Researcher: The target is a helix-turn-helix domain-containing protein from Gammaproteobacteria: MWLSPVRARWLGYLYHAHASGLTLSEYAARQDVSLAELMDWERRLREAGIAVPERHRPARFVAVEVVA

The starting antibody Fv, with heavy (HC) and light (LC) chains each numbered sequentially, is: VH: EVQLVESGGGLVQPGGSLKLSCAASGFTFSEYPMNWVRQAPGKGLEWVARIYSKAFNYDTYYADSVKDRFTISRDDSKNTAYLQMNNLKTEDTAVYYCARFSSGYPNGGHYWGQGTLVTVSS VL: QTVVTQEPSLTVSPGGTVTLTCGSSTGDITYGKNVNWVQQKPGQAPRGLIGSTDSRFSGTPARFSGSLLGGKAALTLSGVQPEDEAEYYCLLNDLISNVFGGGTKLTVL

Modeller: Every structure and outcome here is a computational prediction, not a measurement.

Researcher: What does HC Y52R do?

Modeller: It is predicted to weaken binding. In the starting design, HC Tyr52 in CDR-H2 rests against target Ala29 and Arg30. The variant has no reliable bound structure, but a plausible reading is that arginine gives up the ring's packing and brings a positive charge close to another.

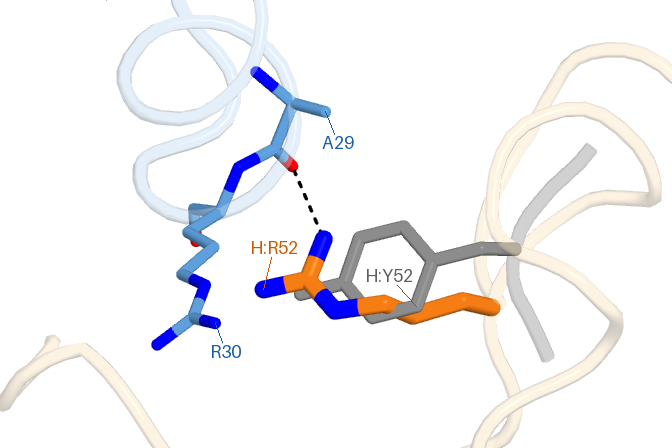
HC Y52R beside target Ala29 and Arg30, with the old side chain gray, the new one orange and target residues blue. Each close-up shows one of several predicted models, with close polar atoms joined by dashes; the text follows the consensus of the predictions, so the two can differ.

Researcher: How about HC S102I + LC K33T?

Modeller: The pair is predicted to be tolerated, with no clear gain, so the starting design remains the incumbent. HC Ser102 in CDR-H3 only grazes target Asp32, whereas isoleucine packs against both Asp32 and Val33. In CDR-L1, threonine keeps LC Lys33's faint contact with target Tyr13 and Gln31 but not His16. The substitutions may each be neutral, or they may cancel.

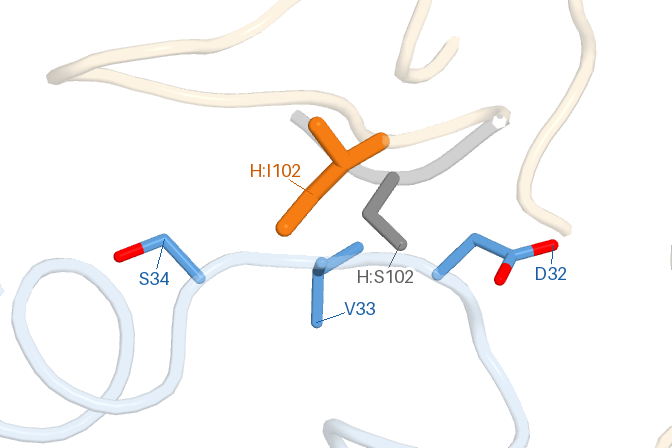
HC S102I with target Asp32, Val33 and Ser34.

Researcher: And LC G32S?

Modeller: That is expected to hurt. LC Gly32 in CDR-L1 uses its backbone to hydrogen-bond with target His16, Tyr27 and Gln31. The serine variant cannot be placed with confidence. Such a close approach may leave no room for a side chain, or may require a backbone shape that glycine adopts most easily.

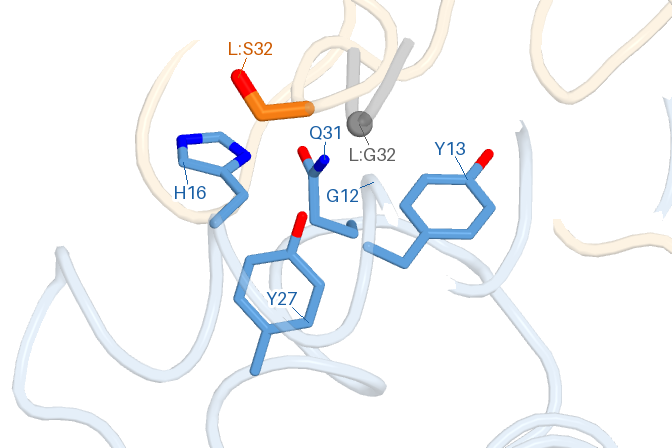
LC G32S overlaid on the incumbent's pose, with target Gly12, Tyr13, His16, Tyr27 and Gln31.

Researcher: What happens with LC N93K?

Modeller: It is predicted to stabilize the complex, and this variant becomes the incumbent. LC Asn93 in CDR-L3 hydrogen-bonds to the backbone of target Arg30 and lies against Gln31. Lysine instead forms a salt bridge with target Asp32 and a backbone hydrogen bond to Gln31. Its length and positive charge probably suit that acidic side chain, which already pairs with HC Arg50. Nearby, LC Asn34 and Asp94 gain hydrogen bonds to target Tyr13 and His16, respectively.

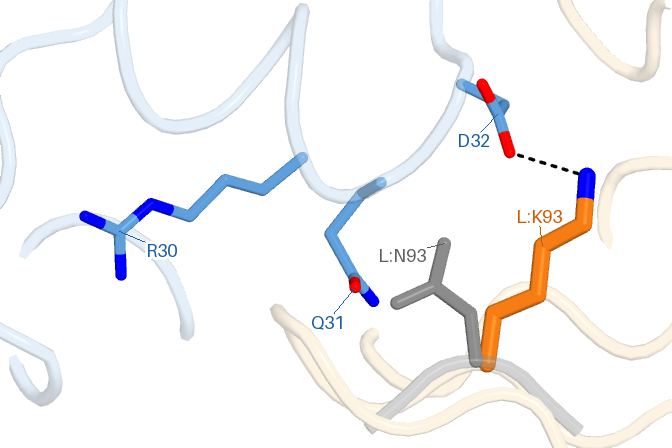
LC N93K with target Arg30, Gln31 and Asp32.

Researcher: With that lysine carried forward, what does LC Y31D do?

Modeller: The variant is less likely to bind, by the model. LC Tyr31 in CDR-L1 lies against Ala8 and Arg9 on a target helix. Aspartate could in principle pair with that arginine, but no dependable pose emerges. The ring's broad surface seems more useful here than a complementary charge.

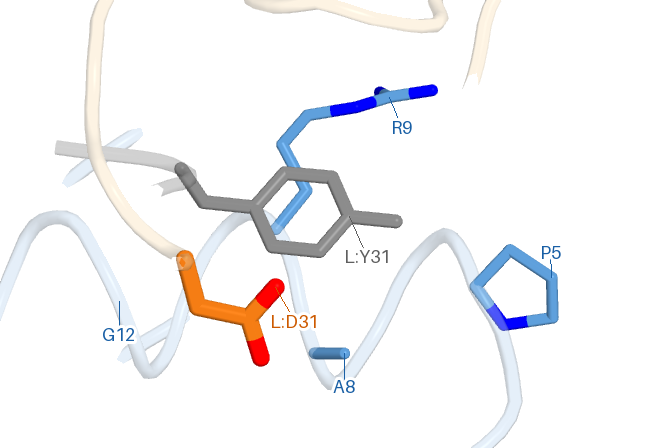
LC Y31D overlaid on the incumbent's pose, with target Pro5, Ala8, Arg9 and Gly12.

Researcher: How does HC F101L fare?

Modeller: It is predicted to be tolerated, and the incumbent stays. HC Phe101 in CDR-H3 packs against target Asp32, which the smaller leucine hardly reaches. LC Asn34 trades its hydrogen bond with target Tyr13 for one to the Asp32 backbone, among other small rearrangements. This ring's packing appears dispensable.

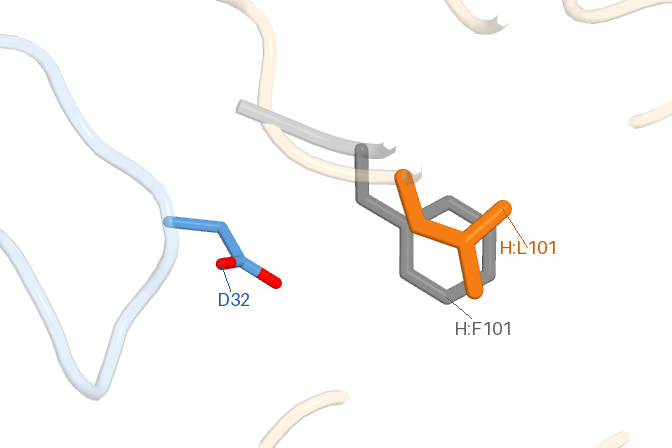
HC F101L with target Asp32.

Researcher: What about HC F56Y?

Modeller: It is expected neither to help nor to hurt, so phenylalanine is kept. HC Phe56 in CDR-H2 covers Ser25, Glu26 and Ala29 on a target helix. Tyrosine adds hydrogen bonds to target Ser25 and still packs against it and Ala29, though no longer Glu26. The new bonds may only repay the cost of taking the hydroxyl out of water.

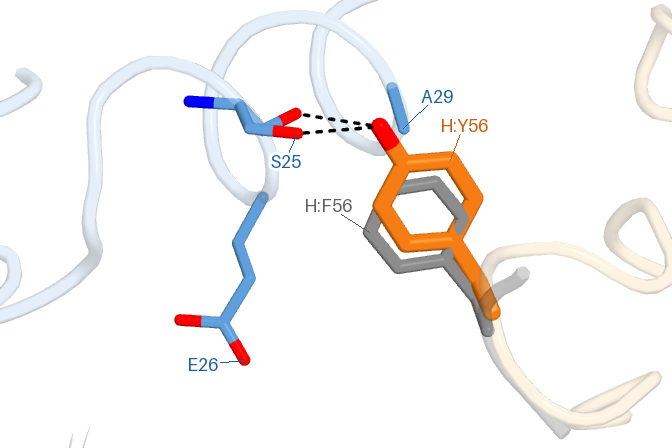
HC F56Y with target Ser25, Glu26 and Ala29.

Researcher: And LC S55L + LC K93G together?

Modeller: They are predicted to destabilize the complex. LC position 55 in CDR-L2 merely brushes target Arg9 with either side chain. Glycine at LC 93 loses the salt bridge to target Asp32 and the hydrogen bond to Gln31, while the bonds from LC Asn34 and Asp94 to target Tyr13 and His16 also disappear. Losing lysine is the likelier cause, although this variant does not isolate it.

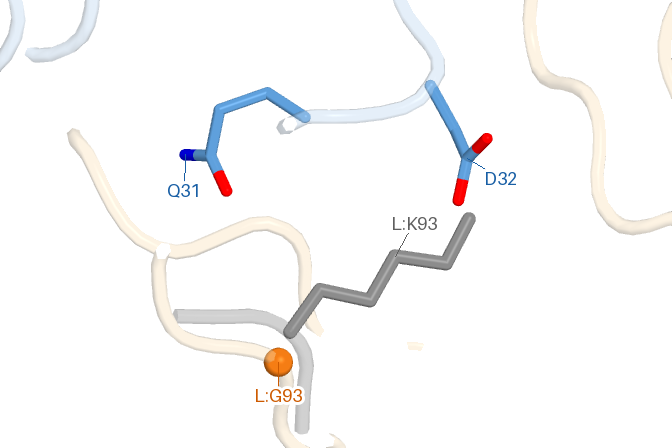
LC K93G with target Gln31 and Asp32.

Researcher: What comes of HC Y105P + HC N107Y?

Modeller: The pair is predicted to strengthen binding greatly, giving a new incumbent. Both sit in CDR-H3. Proline gives up HC Tyr105's contact with target Glu37, while HC 107 goes from an asparagine with no lasting contact to a tyrosine lying across the target loop of Asp32, Val33 and Ser34. HC Ser103 also gains a hydrogen bond to the backbone of target Gln31. The ring may supply packing while proline shapes the CDR, but the credit belongs to the pair.

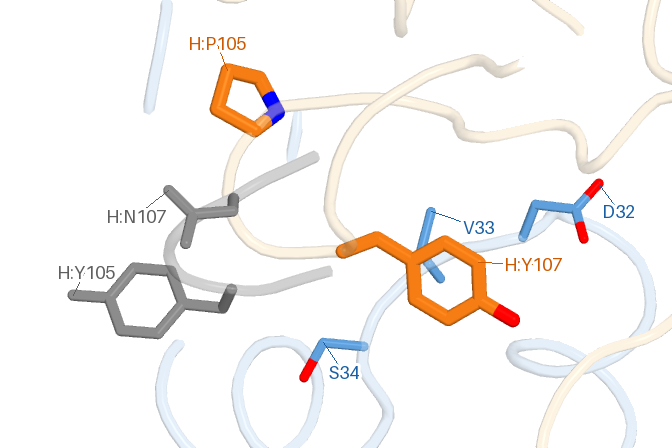
HC Y105P + HC N107Y with target Asp32, Val33 and Ser34, the earlier binder overlaid on the new pose.

Researcher: From that incumbent, what does HC Y107N + LC K93N do?

Modeller: It is predicted to be very damaging. Asparagine at HC 107 lets go of the target loop, and asparagine at LC 93 exchanges the salt bridge with target Asp32 for its earlier bond to the Arg30 backbone. Both substitutions remove contacts with target Asp32, which probably explains the drop. Keeping HC Pro105 is not enough to offset them.

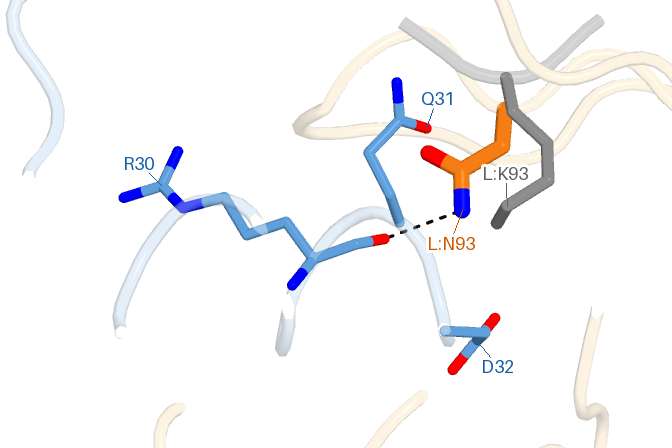
LC K93N with target Arg30, Gln31 and Asp32.

Researcher: How about HC F101H + HC P106K?

Modeller: That variant is far less likely to bind, by the model. HC 101 has only marginal contact with target Asp32 before and after. Lysine at HC 106 keeps proline's packing against target Glu37 and adds a salt bridge, but LC Ser52 loses its packing against target Arg9 and Tyr13. Proline's rigidity may matter to CDR-H3, or HC 101 may need a hydrophobic side chain such as phenylalanine or leucine. The two effects cannot be separated.

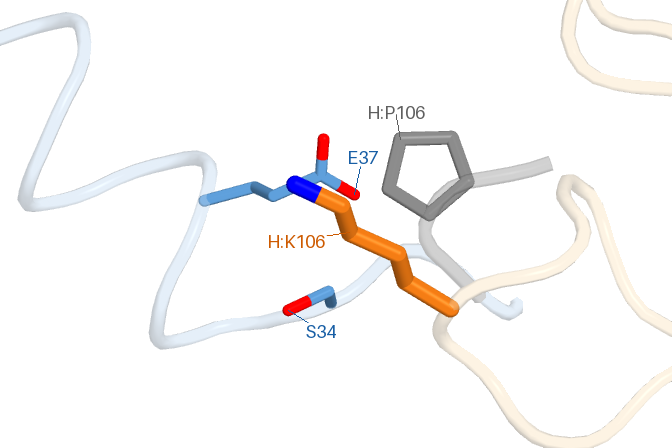
HC P106K with target Ser34 and Glu37.

Researcher: What is the effect of LC K33F?

Modeller: It is predicted to weaken binding sharply. In the incumbent, the backbone of LC Lys33 hydrogen-bonds to target His16. Phenylalanine loses that bond and only skims target Tyr13, while LC Gly32, Asn34 and Asp94 lose bonds to target Gln31, Tyr13 and His16, respectively. Since threonine here is tolerated in an earlier paired variant, the trouble may be the ring's bulk more than the missing charge.

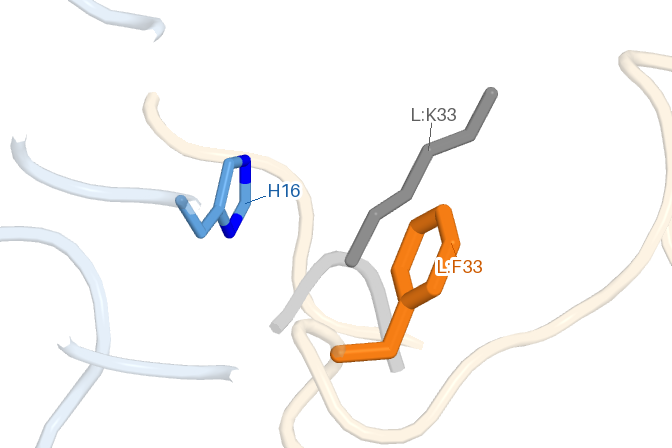
LC K33F with target His16.

Researcher: And LC D94R?

Modeller: It is expected to hurt badly. LC Asp94 in CDR-L3 hydrogen-bonds to target His16, and the arginine variant yields no trustworthy structure to compare. A short, acidic hydrogen-bond acceptor becomes a long, positive donor, which probably makes a poor partner for that histidine.

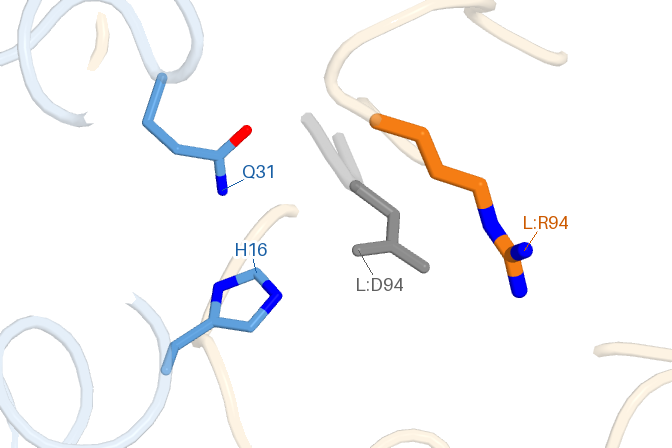
LC D94R overlaid on the incumbent's pose, with target His16 and Gln31.

Researcher: What do HC Y52Q + LC I96D do?

Modeller: Together they are predicted to destabilize the complex severely. Glutamine at HC 52 stays against target Ala29 and bonds to its backbone, but loses tyrosine's packing with Arg30. LC Ile96 in CDR-L3 also leans on that arginine, and aspartate replaces the contact with a salt bridge. Meanwhile, HC Ser103 loses its bonds to the target backbone, and HC Tyr107 slips off target Asp32. The new polar contacts apparently cannot repay these losses, though neither substitution can be blamed alone.

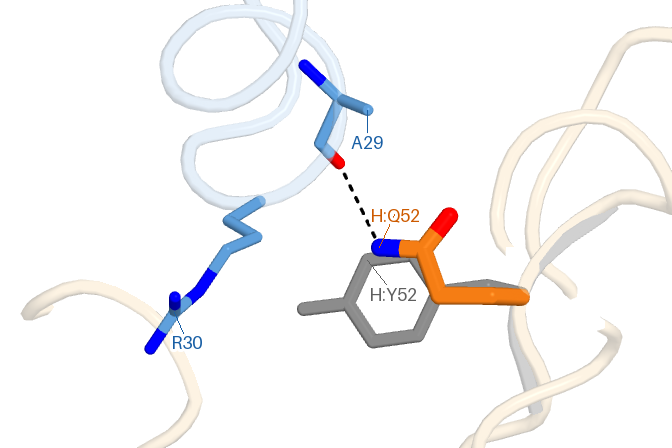
HC Y52Q with target Ala29 and Arg30.

Researcher: How does LC G32M + LC K93N compare?

Modeller: This combination is predicted to be highly damaging. Methionine loses LC Gly32's backbone bonds to target His16 and Gln31 and finds no stable contact, while asparagine at LC 93 scarcely reaches target Asp32. The binder shifts on the target, and HC Pro106 and Tyr107 lose their packing with target Glu37 and Asp32. Crowding at LC 32 would fit the serine result, but the lost salt bridge could also be responsible.

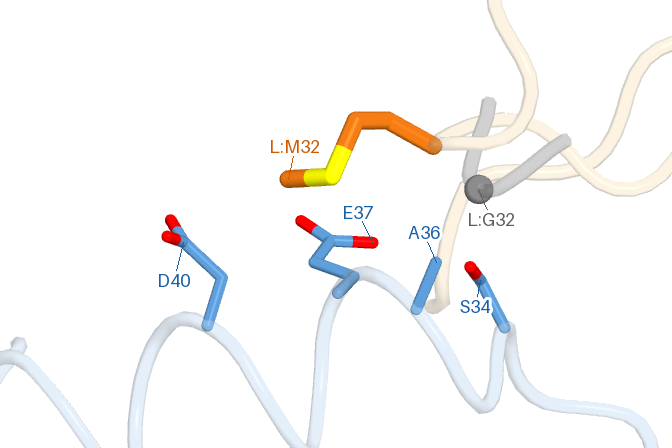
LC G32M with target Ser34, Ala36, Glu37 and Asp40, the earlier binder overlaid on the new pose.

Researcher: And LC K93N by itself?

Modeller: It is predicted to weaken binding greatly. LC Lys93 packs against target Gln31 and Asp32, with a backbone hydrogen bond to the first and a salt bridge to the second. With asparagine, no convincing bound arrangement appears. This isolates the lysine's importance, and means that the two paired variants containing LC K93N say little about their other substitutions.

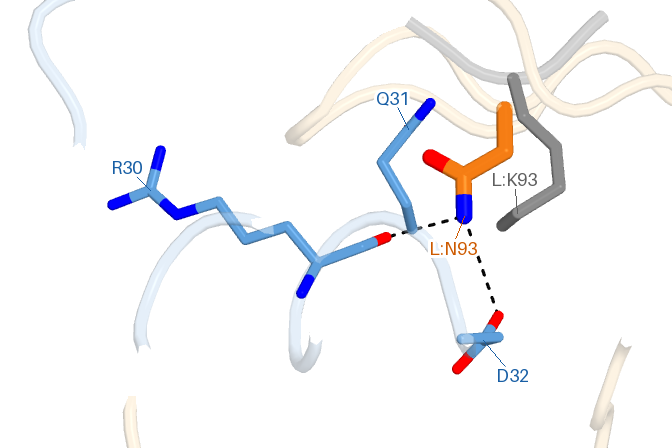
LC K93N with target Arg30, Gln31 and Asp32.

Researcher: Which design is best overall?

Modeller: The incumbent carrying HC Y105P + HC N107Y + LC N93K. It is far more likely to bind than the starting design, by the model, and its interface is predicted with moderate confidence. Its sequence is: VH: EVQLVESGGGLVQPGGSLKLSCAASGFTFSEYPMNWVRQAPGKGLEWVARIYSKAFNYDTYYADSVKDRFTISRDDSKNTAYLQMNNLKTEDTAVYYCARFSSGPPYGGHYWGQGTLVTVSS VL: QTVVTQEPSLTVSPGGTVTLTCGSSTGDITYGKNVNWVQQKPGQAPRGLIGSTDSRFSGTPARFSGSLLGGKAALTLSGVQPEDEAEYYCLLKDLISNVFGGGTKLTVL

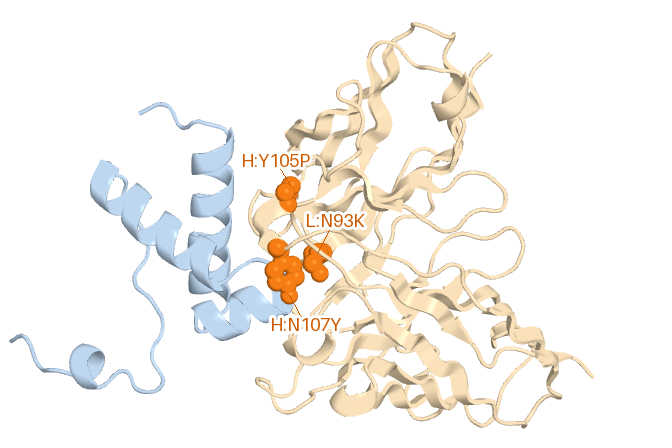
The whole final complex, target pale blue and binder pale orange, with HC Y105P + HC N107Y + LC N93K as orange spheres.

Researcher: What does this target want from a binder?

Modeller: The predictions favor surrounding target Asp32 and its loop. The clearest preference is for a long, positive lysine at LC 93, which joins HC Arg50 in pairing with that aspartate. HC Pro105 and Tyr107 are favored together, with the ring covering the loop and HC Ser103 bonding to the target backbone. Around target His16, the predictions favor glycine at LC 32 and aspartate at LC 94. Against the target helices, they favor aromatic packing from LC Tyr31 and HC Tyr52. There is latitude for tyrosine at HC 56 and leucine at HC 101, at least before the CDR-H3 pair is added.

They argue against a side chain at LC 32, a bulky ring at LC 33, a short neutral residue at LC 93, charge reversal at LC 94, and charged replacements for LC Tyr31 or HC Tyr52. They also discourage adding salt bridges at the expense of existing contacts: the paired variants that gain one to target Arg30 or Glu37 are both predicted to bind much more weakly.